Engineer: The target is the Fe-S cluster assembly protein HesB from Amycolatopsis.

Target sequence: MFTITESAAEAINQLTAAQDVQVRGGLRMTLSGLPEDGAALSVEITSHPAPGDDVVDAAGTQVFLARETRVRLADKILDARKDVNGHFTFLVANPQ

Starting binder: MLPAGWKEYTKEELEKLGLKKAKAKAKEVELNGKKILFFQFVFSPDITEEEIEEDIKIIEKLAEEYKGNLDEVVVLFFQ

This is the structural model for those sequences.
Amino acid sequence: MFTITESAAEAINQLTAAQDVQVRGGLRMTLSGLPEDGAALSVEITSHPAPGDDVVDAAGTQVFLARETRVRLADKILDARKDVNGHFTFLVANPQ
Amino acid sequence: MLPAGWKEYTKEELEKLGLKKAKAKAKEVELNGKKILFFQFVFSPDITEEEIEEDIKIIEKLAEEYKGNLDEVVVLFFQ
């Protein structure tokens, strides 16, 4: 099961608020290509899901997964932090 | 430079930055009048956790250099 940590949910909330898309907004993720070929994971801030997206709710935020992306993320974890310079850093990684 | 949004970095560019086990691309977007730069890094399957931490430090410094022109810089690492 794809998991979103509390830190990632908070980072998404801060990003959507900063971009004035907080209501029904969230992080949209698209994974294309093969993971071993450096698959193109694309992220964007959007105000609503696209038709056919999977919507994952986590701690008051939303992540929208484009078709087939949820299956391909499998049991990976989305984690995040905000560094001392104010940049948001997300990591999508395998469970430990 | 960013048609369809993304610019992909060459292996030579990444090696000069000290990033030996990553592929990278960047996209600049405008959302509600705000400019956001997305950096995406995909690590090689054989990368170690120690190497990931080293690479993250390098990328966070690069993101700081770009922030002055942008409202937001977002970095995503994919393993």

Analyst: All structures and binding outcomes here are computed, not measured.

Engineer: Is mutating the binder's glutamine 40 to threonine likely to gain or lose affinity?

Analyst: It is likely to gain, and becomes the reference. On the binder's second strand, Thr40 keeps the hydrogen bond to target Leu41's backbone but gives up glutamine's packing there, while binder Val42 picks up target Ala39. A short, branched side chain may suit this strand better.

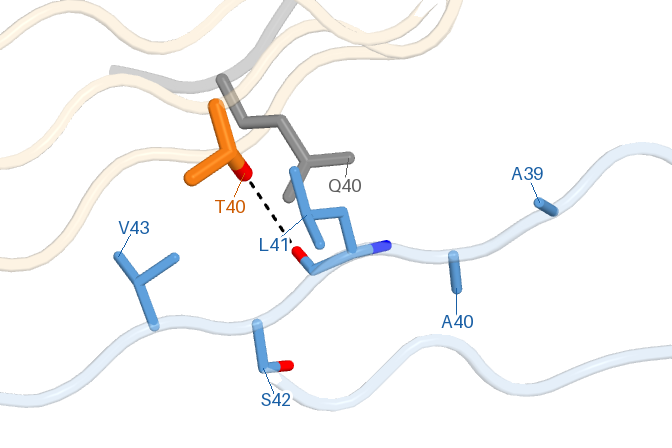
Glutamine 40 to threonine near target Leu41, with the old side chain gray, the new one orange and target residues blue. In every panel, a dashed line is a polar contact in that particular model; the description keeps to bonds found in a majority of the models.

Engineer: How does valine 75 to alanine, with phenylalanine 78 to tyrosine, compare with the reference?

Analyst: Predicted binding is far weaker, with no reliable pose. On the binder's third strand, Val75 pairs with the backbone of target Phe88 and Phe90, and Phe78 touches target Leu31, Leu73, Lys76 and Val92. Alanine could loosen the strand, or the hydroxyl could be unwelcome in that greasy patch; this step can't separate them.

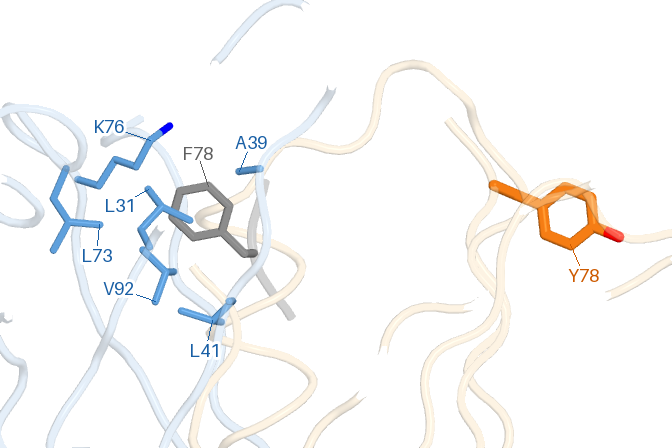
Phenylalanine 78 to tyrosine, laid onto the earlier pose, near target Leu31, Leu73 and Val92.

Engineer: Does glutamine 79 to arginine gain or lose affinity?

Analyst: Neither, by prediction, so Gln79 stays. Both versions of the binder's last residue touch target Ala93 and hydrogen-bond to Lys76 and Val92. Those bonds use the binder's backbone, which probably explains the tolerance.

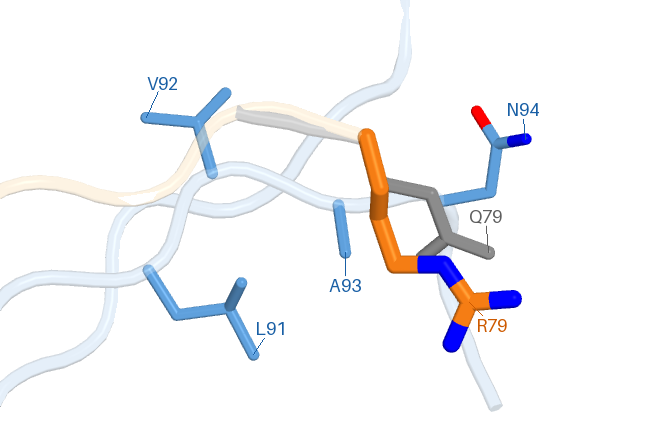
Glutamine 79 to arginine beside target Val92 and Ala93.

Engineer: Is valine 42 to methionine, with glutamate 64 to leucine, favourable for binding?

Analyst: The pair looks neutral in the model and isn't kept. Met42 extends valine's contact from target Ala39 to Ala40. On the binder's second helix, Leu64 still touches target Asn85 but loses the hydrogen bond. The changes may be minor, or may cancel.

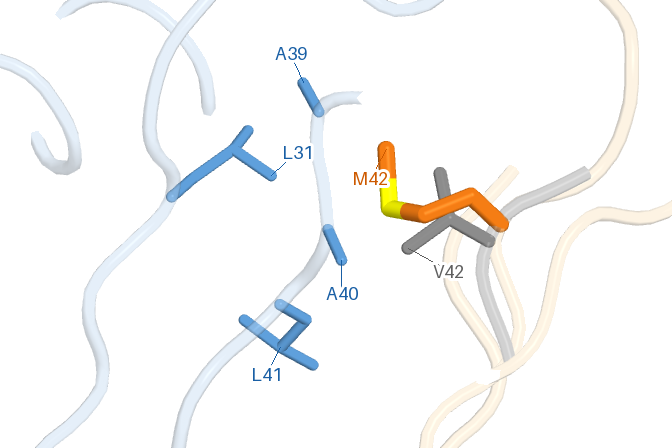
Valine 42 to methionine near target Ala39 and Ala40.

Engineer: Would glutamate 72 to aspartate outcompete the reference?

Analyst: Plausibly not; they are predicted to be evenly matched, and Glu72 remains. The shorter acid on the third strand trades packing against target Phe88 for a hydrogen bond to His87, apparently an even exchange.

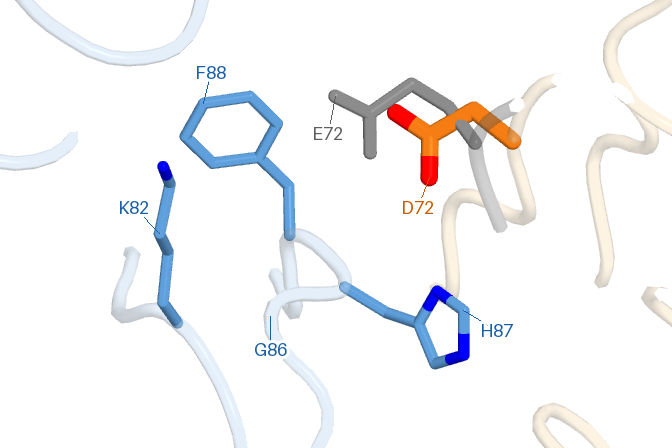
Glutamate 72 to aspartate near target His87 and Phe88.

Engineer: What would you expect from phenylalanine 78 to tryptophan?

Analyst: Expect weaker binding, so the reference stands. Trp78 retains target Leu31, Leu73 and Val92 and swaps Lys76 for Leu41, but binder Val42 and Gln79 lose packing contacts. The larger ring may nudge its neighbours off the target.

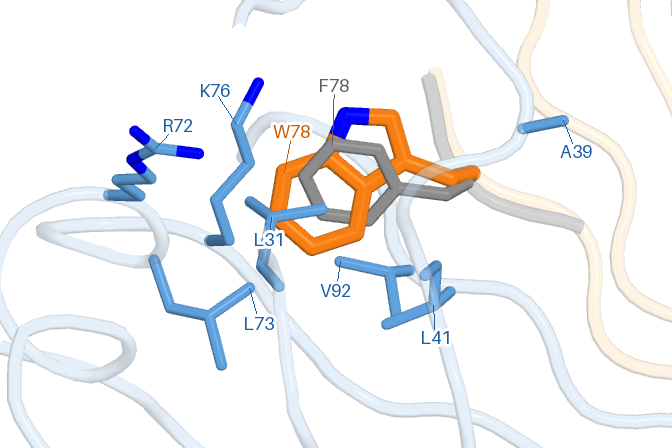
Phenylalanine 78 to tryptophan among target Leu31, Leu41, Leu73 and Val92.

Engineer: Is leucine 76 to valine likely to gain or lose affinity?

Analyst: Likely neither, and Leu76 stays. Valine on the third strand still meets target Val43 and Phe90, and adds Leu41. Either hydrophobic side chain seems adequate for this nonpolar surface.

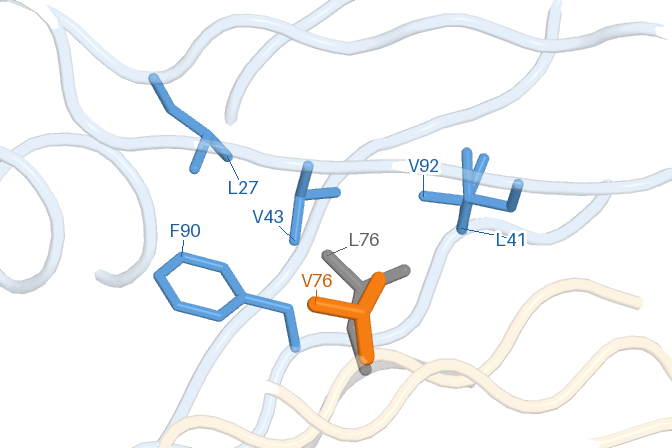
Leucine 76 to valine facing target Leu41, Val43 and Phe90.

Engineer: How does phenylalanine 78 to leucine compare with the reference?

Analyst: It is predicted to bind more tightly and is carried forward. Leu78 keeps target Leu31, Lys76 and Val92 while releasing Leu73. Since tryptophan does worse, I infer that this site prefers a modest hydrophobic side chain to a bulky ring.

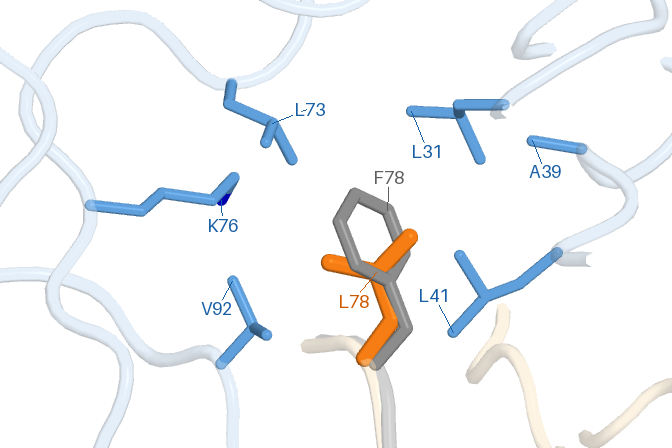
Phenylalanine 78 to leucine near target Leu31, Lys76 and Val92.

Engineer: Does isoleucine 56 to valine gain or lose affinity?

Analyst: Computed affinity is about unchanged, so Ile56 remains. From the second helix it only grazes target Arg81, and valine makes no lasting contact. There seems little to lose here.

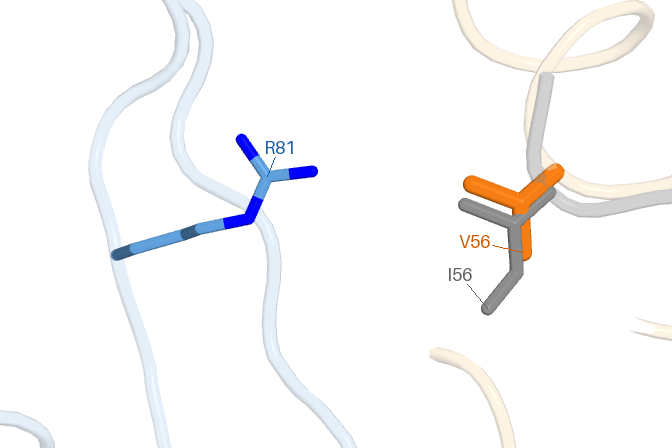
Isoleucine 56 to valine near target Arg81.

Engineer: Is phenylalanine 77 to glutamate favourable?

Analyst: The prediction is strongly unfavourable, and no convincing complex emerges. Binder Phe77 lies against target Thr89 and Leu91 while its backbone pairs with Phe90 and Val92. A charge there may be costly to shield from water, and could upset the strand pairing.

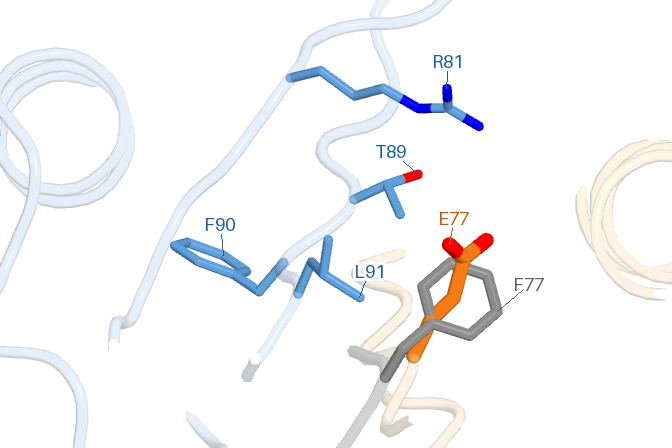
Phenylalanine 77 to glutamate beside target Thr89 and Leu91.

Engineer: Would phenylalanine 38 to lysine outcompete the reference?

Analyst: No, it is predicted to lose badly, without settling into a trustworthy pose. Phe38, on the binder's second strand, covers target Val43 and Ile45. A flexible, charged side chain is probably a poor cover for that hydrophobic pair.

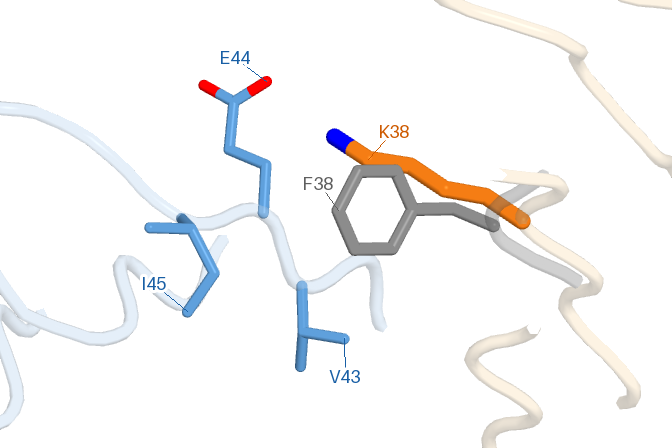
Phenylalanine 38 to lysine by target Val43 and Ile45.

Engineer: What would you expect from lysine 34 to leucine with valine 42 to serine?

Analyst: Expect much weaker binding; neither is kept. Both sit on the second strand. Leu34 rests on target Ala18, which lysine only brushes. Ser42 replaces packing on target Ala39 and Ala40 with a hydrogen bond to Ala39's backbone, and binder Leu78 shifts from target Leu31 and Lys76 toward Ala39 and Leu41. Lost nonpolar packing at 42 would fit methionine's being tolerated, but neither mutation is isolated.

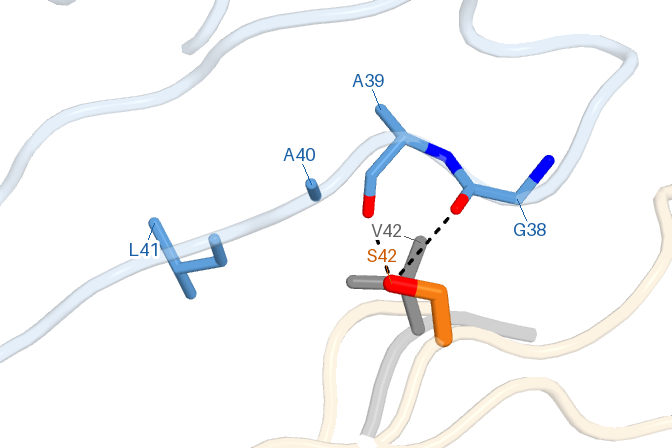
Valine 42 to serine near target Ala39 and Ala40.

Engineer: Is leucine 76 to glutamine likely to gain or lose affinity?

Analyst: It is likely to lose a great deal, and its placement becomes uncertain. Glutamine brings a polar amide to where leucine meets target Val43 and Phe90. With valine tolerated, hydrophobicity seems to matter more than exact shape.

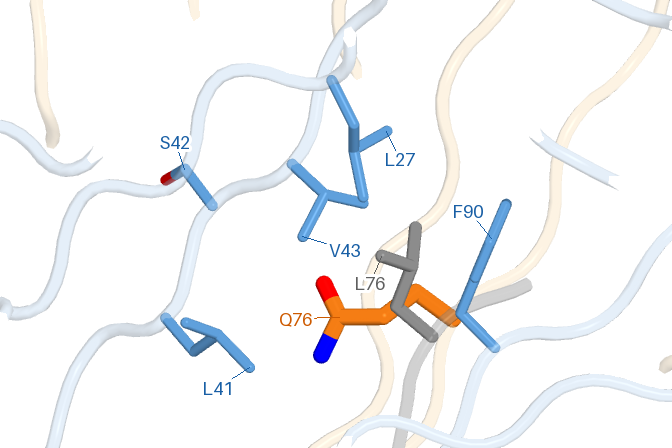
Leucine 76 to glutamine facing target Val43 and Phe90.

Engineer: How does tryptophan 6 to leucine, with proline 45 to isoleucine, compare with the reference?

Analyst: Modelled binding is weaker, so both loop mutations are dropped. Trp6 reaches target Ser42 and Val43, whereas Leu6 has no stable contact. Neither residue at binder position 45 holds onto the target. Losing the ring may hurt, though replacing proline could also alter the fold.

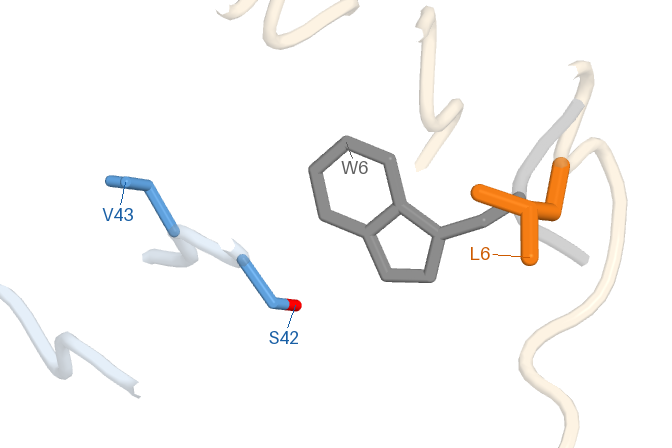
Tryptophan 6 to leucine near target Ser42 and Val43.

Engineer: Does threonine 40 to tryptophan gain or lose affinity?

Analyst: It loses heavily in the prediction, so Thr40 stays. Trp40 touches target Ala40 and Leu41 but forfeits the hydrogen bond to Leu41's backbone that both glutamine and threonine make. Binder Lys25, Val42 and Leu78 also lose contacts, suggesting crowding.

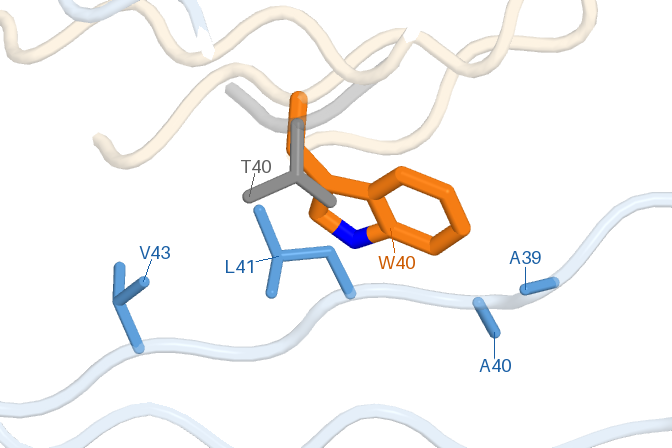
Threonine 40 to tryptophan against target Ala40 and Leu41.

Engineer: Is lysine 25 to arginine, with phenylalanine 77 to alanine, favourable?

Analyst: It is predicted to be favourable and becomes the reference. On the first strand, Arg25 keeps the hydrogen bond to target Ser42 and adds packing on Ala40. Ala77 gives up the ring's contacts with target Thr89 and Leu91 but preserves the backbone pairing, and binder Val75 now touches Thr89. Neither mutation can take sole credit. The ring appears dispensable here, so glutamate's trouble at 77 may come from its charge.

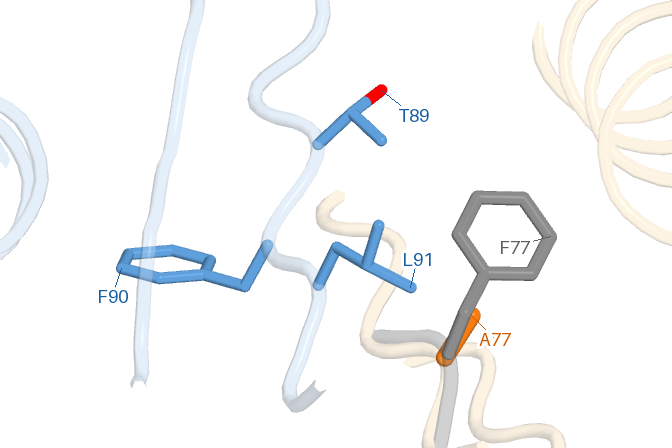
Phenylalanine 77 to alanine beside target Thr89, Phe90 and Leu91.

Engineer: Which design is best overall?

Analyst: This last one, carrying Arg25, Thr40, Ala77 and Leu78. It is predicted to bind far better than the start, with a confidently modelled interface.

Final binder: MLPAGWKEYTKEELEKLGLKKAKARAKEVELNGKKILFFTFVFSPDITEEEIEEDIKIIEKLAEEYKGNLDEVVVLALQ

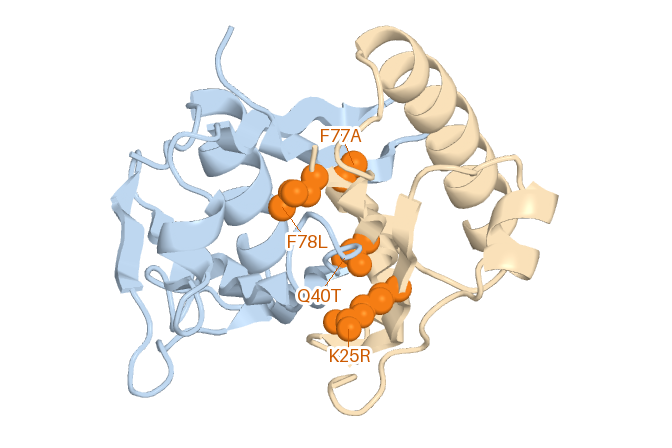
The final complex, with the target pale blue, the binder pale orange and side chains that differ from the start as orange spheres.

Engineer: What does this target want from a binder?

Analyst: The predictions favor a strand whose backbone, at binder positions 73, 75, 77 and 79, pairs with target Phe88, Phe90 and Val92. Around it they favor hydrophobic side chains: Phe38 over target Val43 and Ile45, leucine or valine at 76 against Val43 and Phe90, and leucine at 78 against Leu31 and Val92. Position 40 does best with compact threonine bonding to target Leu41's backbone.

Evidence from paired mutations is less certain, but supports Arg25 with Ala77, a nonpolar residue at 42, and keeping Trp6. Positions 56, 72 and 79 tolerate the substitutions tried. The predictions argue against lysine at 38, glutamine at 76, glutamate at 77, and the bulk of tryptophan at 40 or 78.